# Antibody Fv variants against a Euzebya DUF952 protein

The target was a DUF952 domain-containing protein from Euzebya, possibly a single domain of the full protein.

Target sequence: MTAGPVIVHVIGRDEWAAVADVLAPASLEVEGFVHCADPDQVAGVIERYYADRDDLLLLQIDVGRVEAPIVREDTTGRGEAFPHVYGPIPRAAVVDVTPA

Starting Fv: VH: QVQLVESGGGVAQPGRSLRLSCAASGFTFSEEAMHWVRQAPGKGLEWVAGIWSDGSKKYYTDSVKGRFTISRDNSRSTLYLDINSLRAEDTAVYYCARFELLWEIGFEALWGLGTLVTVSS VL: DIQVTQSPSSLSAFVGDRVTITCRASQGIYKHLNWYQQKPGRAPKLLISSATSLQRGVPSRFTASGSGTHFTLTISSLQPEDFATYYCQQVFQFPLGAFGGGTKVDIK

Folding the sequences together gives this model.
């Protein structure tokens, strides 16, 4: 079976260990969405926002298993739109976990 | 040191034009959206215009559409506001601002000192 | 467009009083609401971001709460240096920077 399209969530190792049934980071309550990136955007996100971290994991998320709306938008005004997931992401939608 | 410095304000007659400039330093200007906010004497803050980091999108409050033009020169780290067909109600201190939504919760604001535009006959 | 409405427009209080300022958004904005302090002749200073997050160097007597459409800024014990005008700003949707009308705080 071919893999569906994926989006990537960057998360700390300890935070991922605390996730049970759903991924619902603080941004979901505060900003309304979960921050994600398309695979070709991940290197830039790490470099710009996480350069001083060595505890990061990349969660590969199967879009087909995400029921919440995924909206690609540029909220920073930097000319790059990112996939924002407007709801919790089932743990089962995470199909791979790799070090960043 | 991160800062924004406005210039180009002054006294002008109605119907005339002015160019405001904002010199940015201490950060990578070409990577940031930028804004103009004005404040008429004794009044509140009014967002006027915004521009994407590459200049591809520009936004204006309704009262200035068609008269004001926001622009940027990323090679000179400078933001501009061209104010045409000046009216008395354009009298205000004009602030250059960077409003940065941080990745994963957070916000930072950087304001300039402001430049005064006075429109009088 | 998202409107934000601020109340009261002005107030007077004694040093040591508890002061509360309210901001209401015309639609839900989650916690995309900032608070600023502005003293005469100066640029606005960011006090609170994301509805509740206190900025570095801001005294702990400043607190804020809310989400959705109803937000408050509270000064728990008003000090003479808190004489200023306070503004809320919605940052949920472009154009970023819809500001409330301001609340002028005078100390008696």
């Amino acid at each position: 079976m071919t893999a569906g399209p994926v989006i990537v969530h960057v998360i700390g190792r300890d935070e991922w260990a605390a996730v049970a049934d759903v991924l619902a980071p603080a941004s979901l309550e505060v900003e309304g969405f979960v921050h994600c990136a398309d695979p070709d955007q991940v290197a830039g996100v790490i470099e710009r926002y996480y350069a001083d971290r060595d505890d990061l994991l990349l969660l590969q998320i199967d879009v087909g298993r995400v029921e919440a709306p995924i909206v690609r938008e540029d909220t920073t005004g930097r000319g790059e739109a990112f996939p924002h997931v407007y709801g919790p992401i089932p743990r089962a939608a995470v199909v791979d976990v790799t070090p960043a | 040191q991160v800062q924004l410095v406005e210039s180009g304000g002054g006294v002008a007659q109605p119907g005339r034009s002015l160019r405001l400039s904002c010199a940015a330093s201490g950060f990578t200007f070409s990577e940031e959206a930028m804004h103009w906010v004005r404040q008429a004497p004794g009044k509140g803050l009014e967002w006027v215009a915004g521009i994407w980091s590459d200049g591809s999108k520009k936004y204006y409050t309704d009262s200035v559409k068609g008269r004001f033009t926001i622009s940027r020169d990323n090679s000179r780290s400078t933001l501009y506001l061209d104010i045409n067909s000046l009216r008395a109600e354009d009298t205000a201190v004009y602030y250059c601002a960077r409003f940065e939504l941080l990745w994963e919760i957070g916000f930072e604001a950087l304001w300039g000192l402001g430049t005064l535009v006075t429109v009088s006959s | 467009d998202i409107q934000v409405t601020q109340s009261p427009s002005s107030l007077s209080a004694f040093v040591g009083d508890r002061v509360t300022i309210t901001c209401r958004a015309s639609q839900g904005i989650y916690k995309h609401l900032n608070w600023y302090q502005q003293k005469p002749g100066r640029a606005p200073k960011l006090l609170i971001s994301s509805a509740t997050s206190l900025q570095r160097g801001v005294p702990s007597r400043f607190t804020a709460s809310g989400s959705g459409t109803h937000f408050t800024l509270t000064i728990s014990s008003l000090q003479p240096e808190d004489f200023a005008t306070y503004y809320c700003q919605q940052v949920f949707q472009f154009p970023l920077g819809a500001f409330g009308g301001g609340t002028k705080v005078d100390i008696k």

The site comprised a largely helical stretch from Ala26 to Gly32, a mostly aromatic patch (His35, Cys36, Val45, Tyr49, Tyr50 and Phe82) with Arg48 nearby, and a loop from Asp74 to Gly79. Residues are numbered sequentially along each chain, not by an antibody scheme.

All structures and binding changes described here were predicted by computation; none was measured. Each variant was compared with its parent, the best design up to that point.

## Heavy-chain E104Y

The E104Y variant was predicted to bind less strongly than the parent. Glu104, in CDR-H3, had rested against target His35. The variant could not be placed reliably on the target, so the cause was uncertain, although a bulky ring may fit poorly here. The parent was kept.

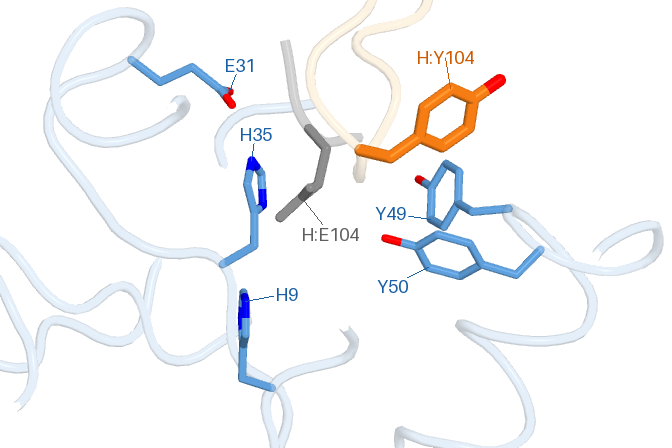
Heavy-chain E104Y, with the old side chain in gray, the new one in orange, and target residues including Glu31, His35 and Tyr50 in blue. Only one of the repeated predictions is pictured each time, with dashes for its possible hydrogen bonds; the text follows the consensus of the predictions, so the two can differ.

## Heavy-chain E100S

Given E100S, the model expected essentially unaltered binding. Glu100 in CDR-H3 had formed a salt bridge with target Arg78, which the short, neutral serine only grazed. That bridge appeared dispensable, perhaps because heavy-chain Glu32 also paired with Arg78. The mutation was not kept.

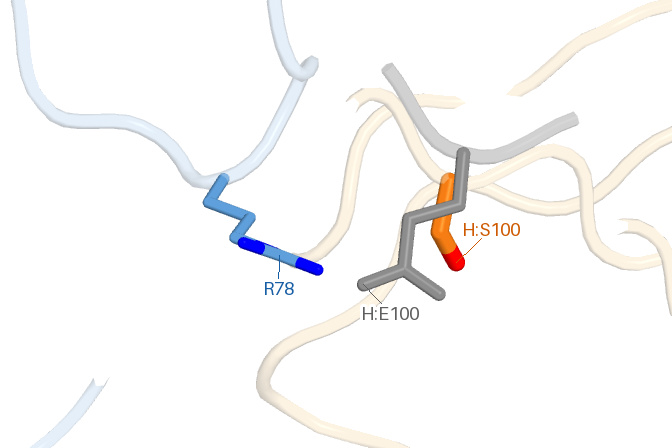
Heavy-chain E100S beside target Arg78.

## Heavy-chain E104A / light-chain F92L

In the E104A/F92L variant, the predicted association was far weaker than in the parent. Heavy-chain Glu104 had contacted target His35, while light-chain Phe92 in CDR-L3 only brushed target Glu31. Both side chains became smaller, but the modelled complex was unreliable and neither mutation could be singled out. Both were dropped.

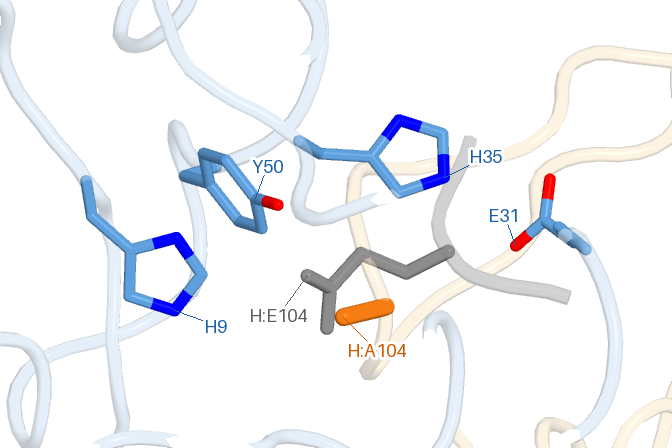
Heavy-chain E104A with target His9, Glu31, His35 and Tyr50.

## Light-chain Y30H

The Y30H variant was computed to bind less tightly and was discarded. Tyr30 in CDR-L1 had lain against target Glu31 and Gly32. Histidine's smaller, more polar ring may cover that surface less well, though no dependable structure emerged to show it.

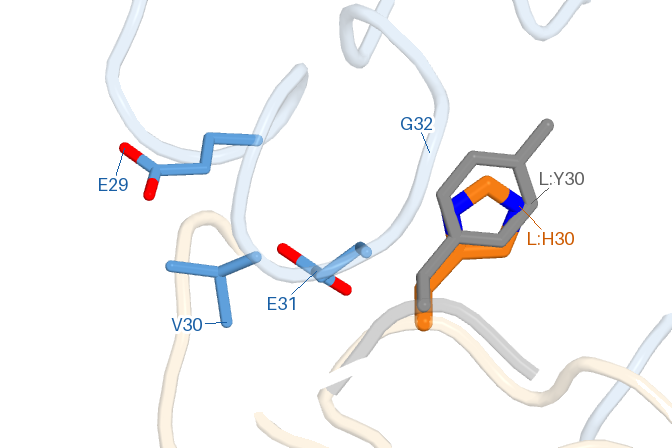
Light-chain Y30H near target Glu29, Val30, Glu31 and Gly32.

## Heavy-chain E104M/I105T

With E104M/I105T, the model expected diminished binding. In CDR-H3, Glu104 had touched target His35, and Ile105 had covered target Ala26, Ser27, Val30 and Glu31, with a backbone hydrogen bond to the last. Losing either the charge or the hydrophobic bulk could have mattered, but the variant's placement was uncertain. The parent stayed.

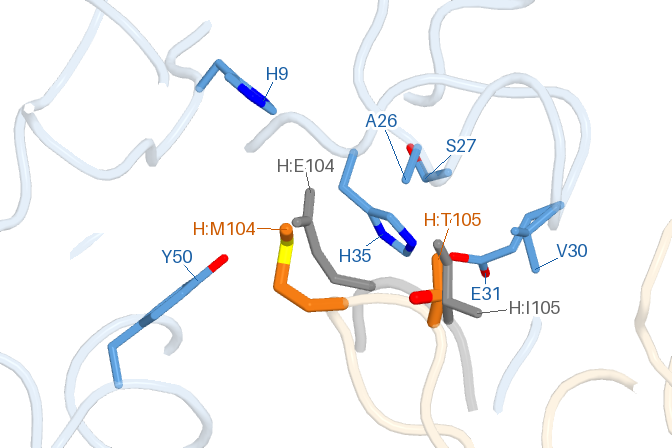
Heavy-chain E104M/I105T with target Ala26, Ser27, Val30, Glu31 and His35.

## Heavy-chain A33V

In the A33V variant, the modelled interaction was about as strong as in the parent. Valine at this CDR-H1 position sat against target Gly77, as alanine had, and heavy-chain Trp103 picked up target Cys36. A little extra nonpolar bulk seemed tolerated without benefit, and alanine was retained.

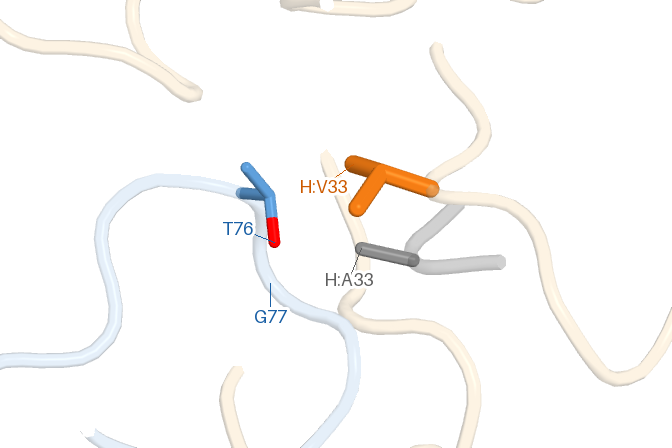
Heavy-chain A33V beside target Thr76 and Gly77.

## Light-chain Y30D

The Y30D variant was predicted to bind more weakly and was set aside. It replaced the ring lying on target Glu31 and Gly32 with a short carboxylate, and the resulting complex was poorly defined. Charge repulsion was possible, but together with Y30H the result suggested a need for tyrosine's broad face.

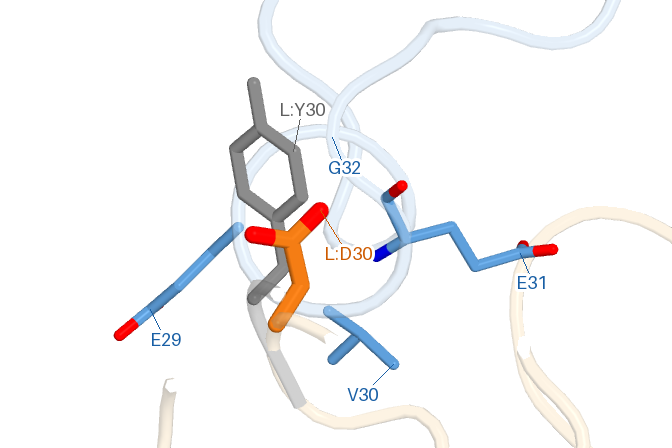
Light-chain Y30D near target Glu29, Val30, Glu31 and Gly32.

## Heavy-chain W103F

Given W103F, expected binding was about the same. Trp103 in CDR-H3 had nestled among target His35, Val45, Tyr49, Tyr50 and Phe82 and hydrogen-bonded to Tyr50. Phenylalanine reached the same residues, losing that bond but making a backbone hydrogen bond with His35. Aromatic coverage therefore seemed more important than the indole's hydrogen bond. Tryptophan stayed.

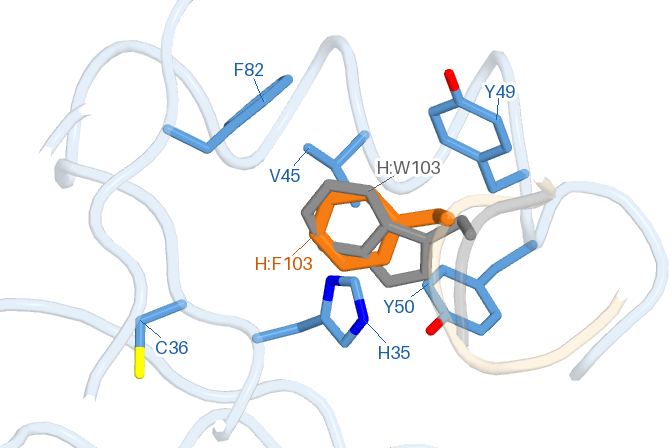
Heavy-chain W103F among target His35, Val45, Tyr49, Tyr50 and Phe82.

## Light-chain H32T

In the H32T variant, the predicted association was far stronger than in the parent. His32 in CDR-L1 had leaned on target Glu31 and hydrogen-bonded to its backbone. Threonine kept only the packing, and heavy-chain Ile105 lost its hold on Glu31 as well. The contacts did not explain the gain, although a smaller side chain may have eased crowding. This variant became the parent.

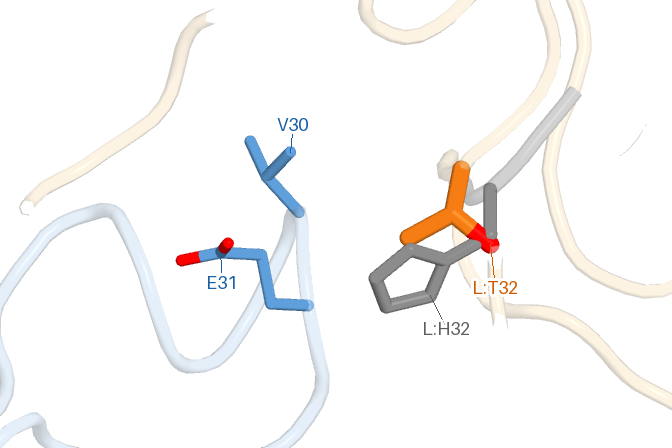
Light-chain H32T beside target Val30 and Glu31.

## Heavy-chain S53T

The S53T variant was modelled to bind less strongly and was rejected. Ser53 in CDR-H2 had hydrogen-bonded through its hydroxyl to the backbone of target Gly77 and Arg78. Threonine lost these bonds, keeping the backbone-to-backbone bond with Gly77 and contact with Arg78. Its branching methyl probably prevented the hydroxyl from adopting the same position.

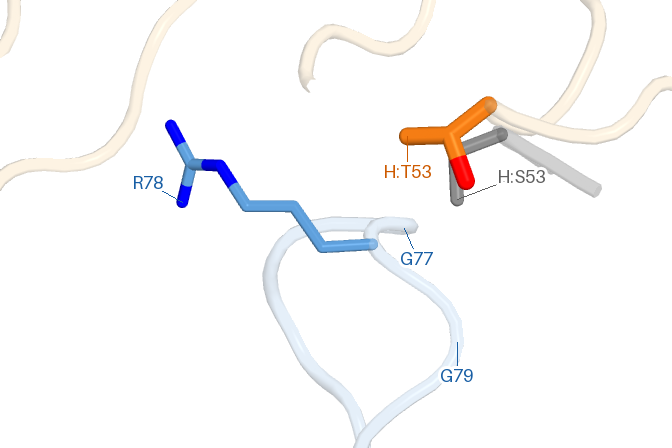
Heavy-chain S53T against target Gly77, Arg78 and Gly79.

## Light-chain S50Y/P95F

With S50Y/P95F, the model expected improved binding. Ser50 in CDR-L2 had scarcely reached target Val30, whereas tyrosine settled against it. Pro95 in CDR-L3 had made no lasting contact, whereas phenylalanine covered target Thr76 and Gly77.

Heavy-chain Glu104 also gained target Ser27, and heavy-chain Ile105 regained its backbone bond to target Glu31, which light-chain Thr32 no longer touched. The rings plausibly buried unused surface, but their contributions could not be separated. Both were carried forward.

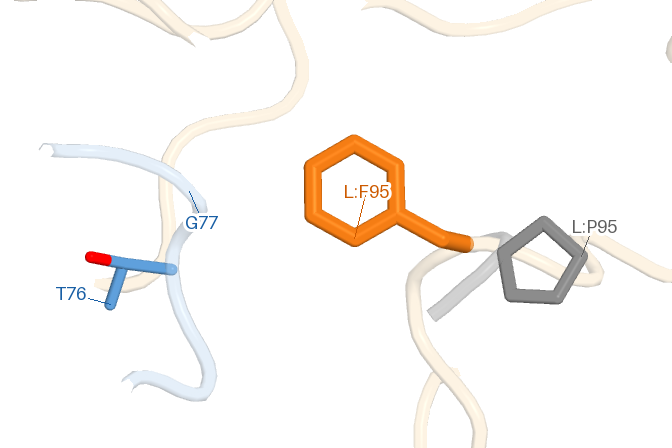
Light-chain P95F over target Thr76 and Gly77.

## Heavy-chain A33E

In the A33E variant, the computed interaction was weaker than in the parent. Alanine had sat against target Gly77, but glutamate only skimmed Thr76 and Gly77. Heavy-chain Trp52 lost target Asp74, and light-chain Phe95 lost target Thr76. Since valine had been tolerated, glutamate's length or charge probably unsettled this loop contact. Alanine stayed.

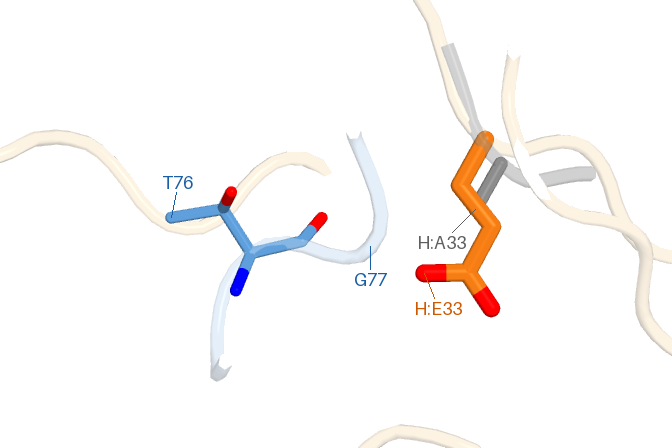
Heavy-chain A33E near target Thr76 and Gly77.

## Light-chain K31T

The K31T variant was predicted to bind far less strongly and was dropped. In this parent, Lys31 of CDR-L1 lay along target Glu29 and Val30 and formed a salt bridge with Glu29. Threonine kept the backbone-to-backbone bond with Val30 and added a hydrogen bond to that backbone, but lost the packing and the bridge. Light-chain Tyr50 gained target Glu31, while heavy-chain Glu104 lost target Ser27. Lysine's reach and positive charge apparently suited this acidic stretch.

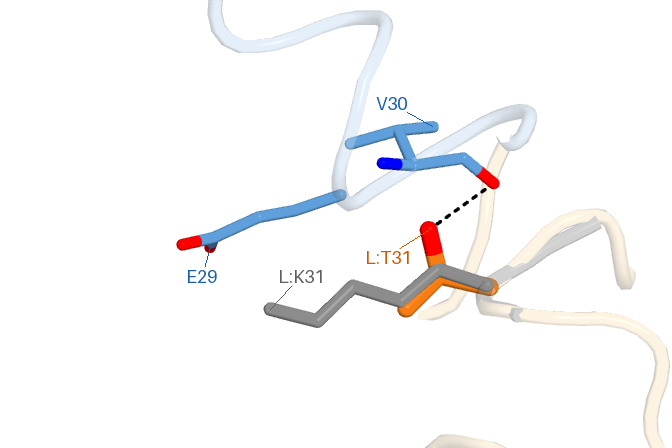
Light-chain K31T beside target Glu29 and Val30.

## Heavy-chain E31W/W103L

Given E31W/W103L, the model expected greatly diminished binding. At position 31 in CDR-H1, tryptophan replaced a salt bridge to target Arg48 with simple packing. Leu103 touched only target His35 and Tyr49, giving up Cys36, Val45, Tyr50, Phe82 and the hydrogen bonds of Trp103.

Heavy-chain Glu32, Ser53 and Glu104 also lost interactions, though light-chain Thr32 regained target Glu31. An underfilled aromatic patch and lost charge pairing were both plausible causes, and neither mutation was kept.

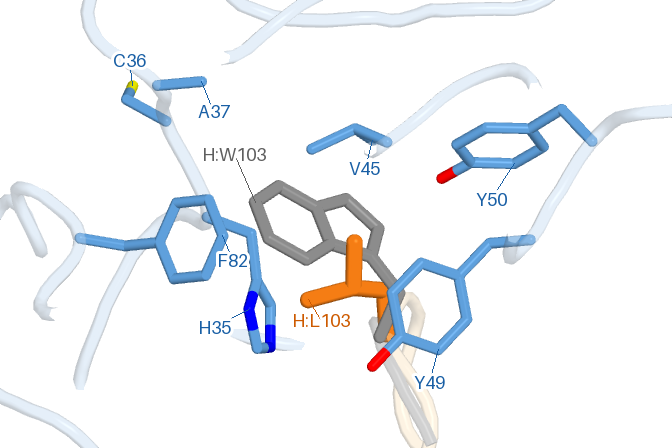
Heavy-chain W103L among target His35, Cys36, Val45, Tyr49, Tyr50 and Phe82.

## Heavy-chain I105F

In the I105F variant, the predicted association was stronger than in the parent. Phenylalanine kept isoleucine's contacts with target Ala26, Ser27 and Val30, and lay against Glu31 in place of the backbone hydrogen bond. Heavy-chain Glu104 now touched target Tyr50 and took over the hydrogen bond to it from Trp103, while light-chain Tyr30 reached target Glu29.

Fuller coverage of the helix probably outweighed the losses, which included heavy-chain Trp103's contact with target Cys36 and heavy-chain Glu31's bridge to target Arg48. This variant became the parent.

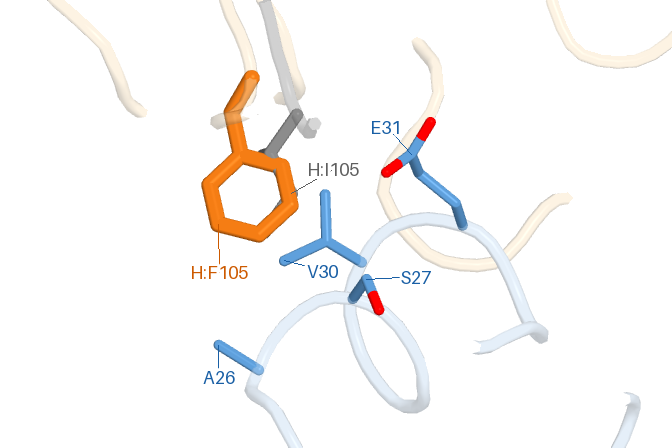
Heavy-chain I105F against target Ala26, Ser27, Val30 and Glu31.

## Heavy-chain W52E/S53V

The W52E/S53V variant was computed to bind far more weakly and was rejected. In CDR-H2, Trp52 had covered target Asp74 and Gly77; glutamate still touched Gly77 but brought a like charge close to Asp74. Val53 kept the backbone bond to Gly77 and lay against Gly77 and Arg78, but lacked serine's hydroxyl bonds.

Nearby, heavy-chain Ala33 lost target Gly77, CDR-H3 contacts shifted, and heavy-chain Glu31 regained target Arg48. Repulsion and lost hydrogen bonds may both have contributed, the latter echoing S53T.

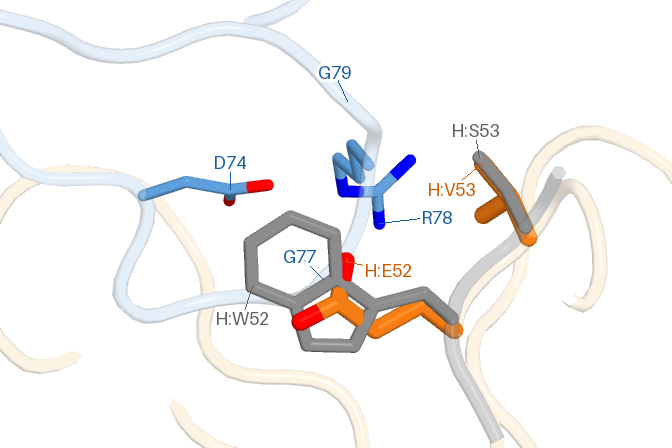
Heavy-chain W52E/S53V beside target Asp74, Gly77, Arg78 and Gly79.

## The resulting design

The best design combined heavy-chain I105F with light-chain H32T/S50Y/P95F. It was predicted to bind far better than the starting Fv, with a confidently modelled interface.

Final Fv: VH: QVQLVESGGGVAQPGRSLRLSCAASGFTFSEEAMHWVRQAPGKGLEWVAGIWSDGSKKYYTDSVKGRFTISRDNSRSTLYLDINSLRAEDTAVYYCARFELLWEFGFEALWGLGTLVTVSS VL: DIQVTQSPSSLSAFVGDRVTITCRASQGIYKTLNWYQQKPGRAPKLLISYATSLQRGVPSRFTASGSGTHFTLTISSLQPEDFATYYCQQVFQFFLGAFGGGTKVDIK

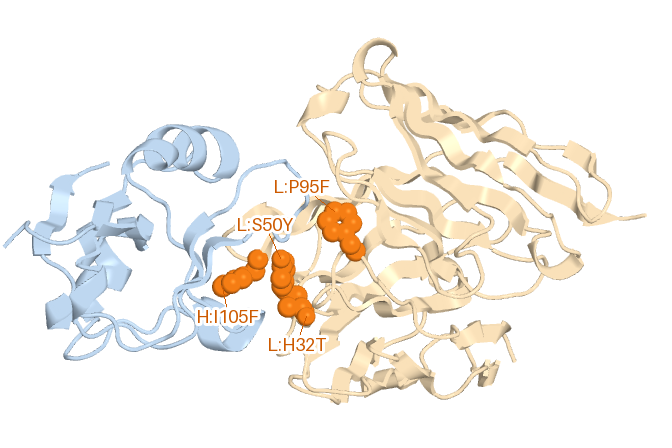
The final complex, with the target in pale blue, the Fv in pale orange, and side chains that differ from the start as orange spheres.

## What the predictions favor

On the target's aromatic patch, the predictions favored a ring at heavy-chain 103, either tryptophan or phenylalanine, with Glu104 retained beside it. Along the target's Ala26–Gly32 stretch, they favored heavy-chain Phe105 and light-chain Tyr30, the long, positive light-chain Lys31, and a compact threonine at light-chain 32.

The target's Asp74–Gly79 loop was best matched by heavy-chain Ser53, with its unhindered hydroxyl, and a small nonpolar residue at heavy-chain 33, next to Trp52. Light-chain Phe95 on this loop and light-chain Tyr50 on the helix were favored as a pair. Heavy-chain glutamates 31, 32 and 100 complemented target Arg48 and Arg78, although Glu100 appeared replaceable.

The predictions argued against adding acidic residues near the target's loop or its Glu29 and Glu31, branching at heavy-chain 53, and shortening light-chain 30 or 31. Leucine at heavy-chain 103 and threonine at heavy-chain 105 also looked unpromising, though each was tested only alongside another mutation.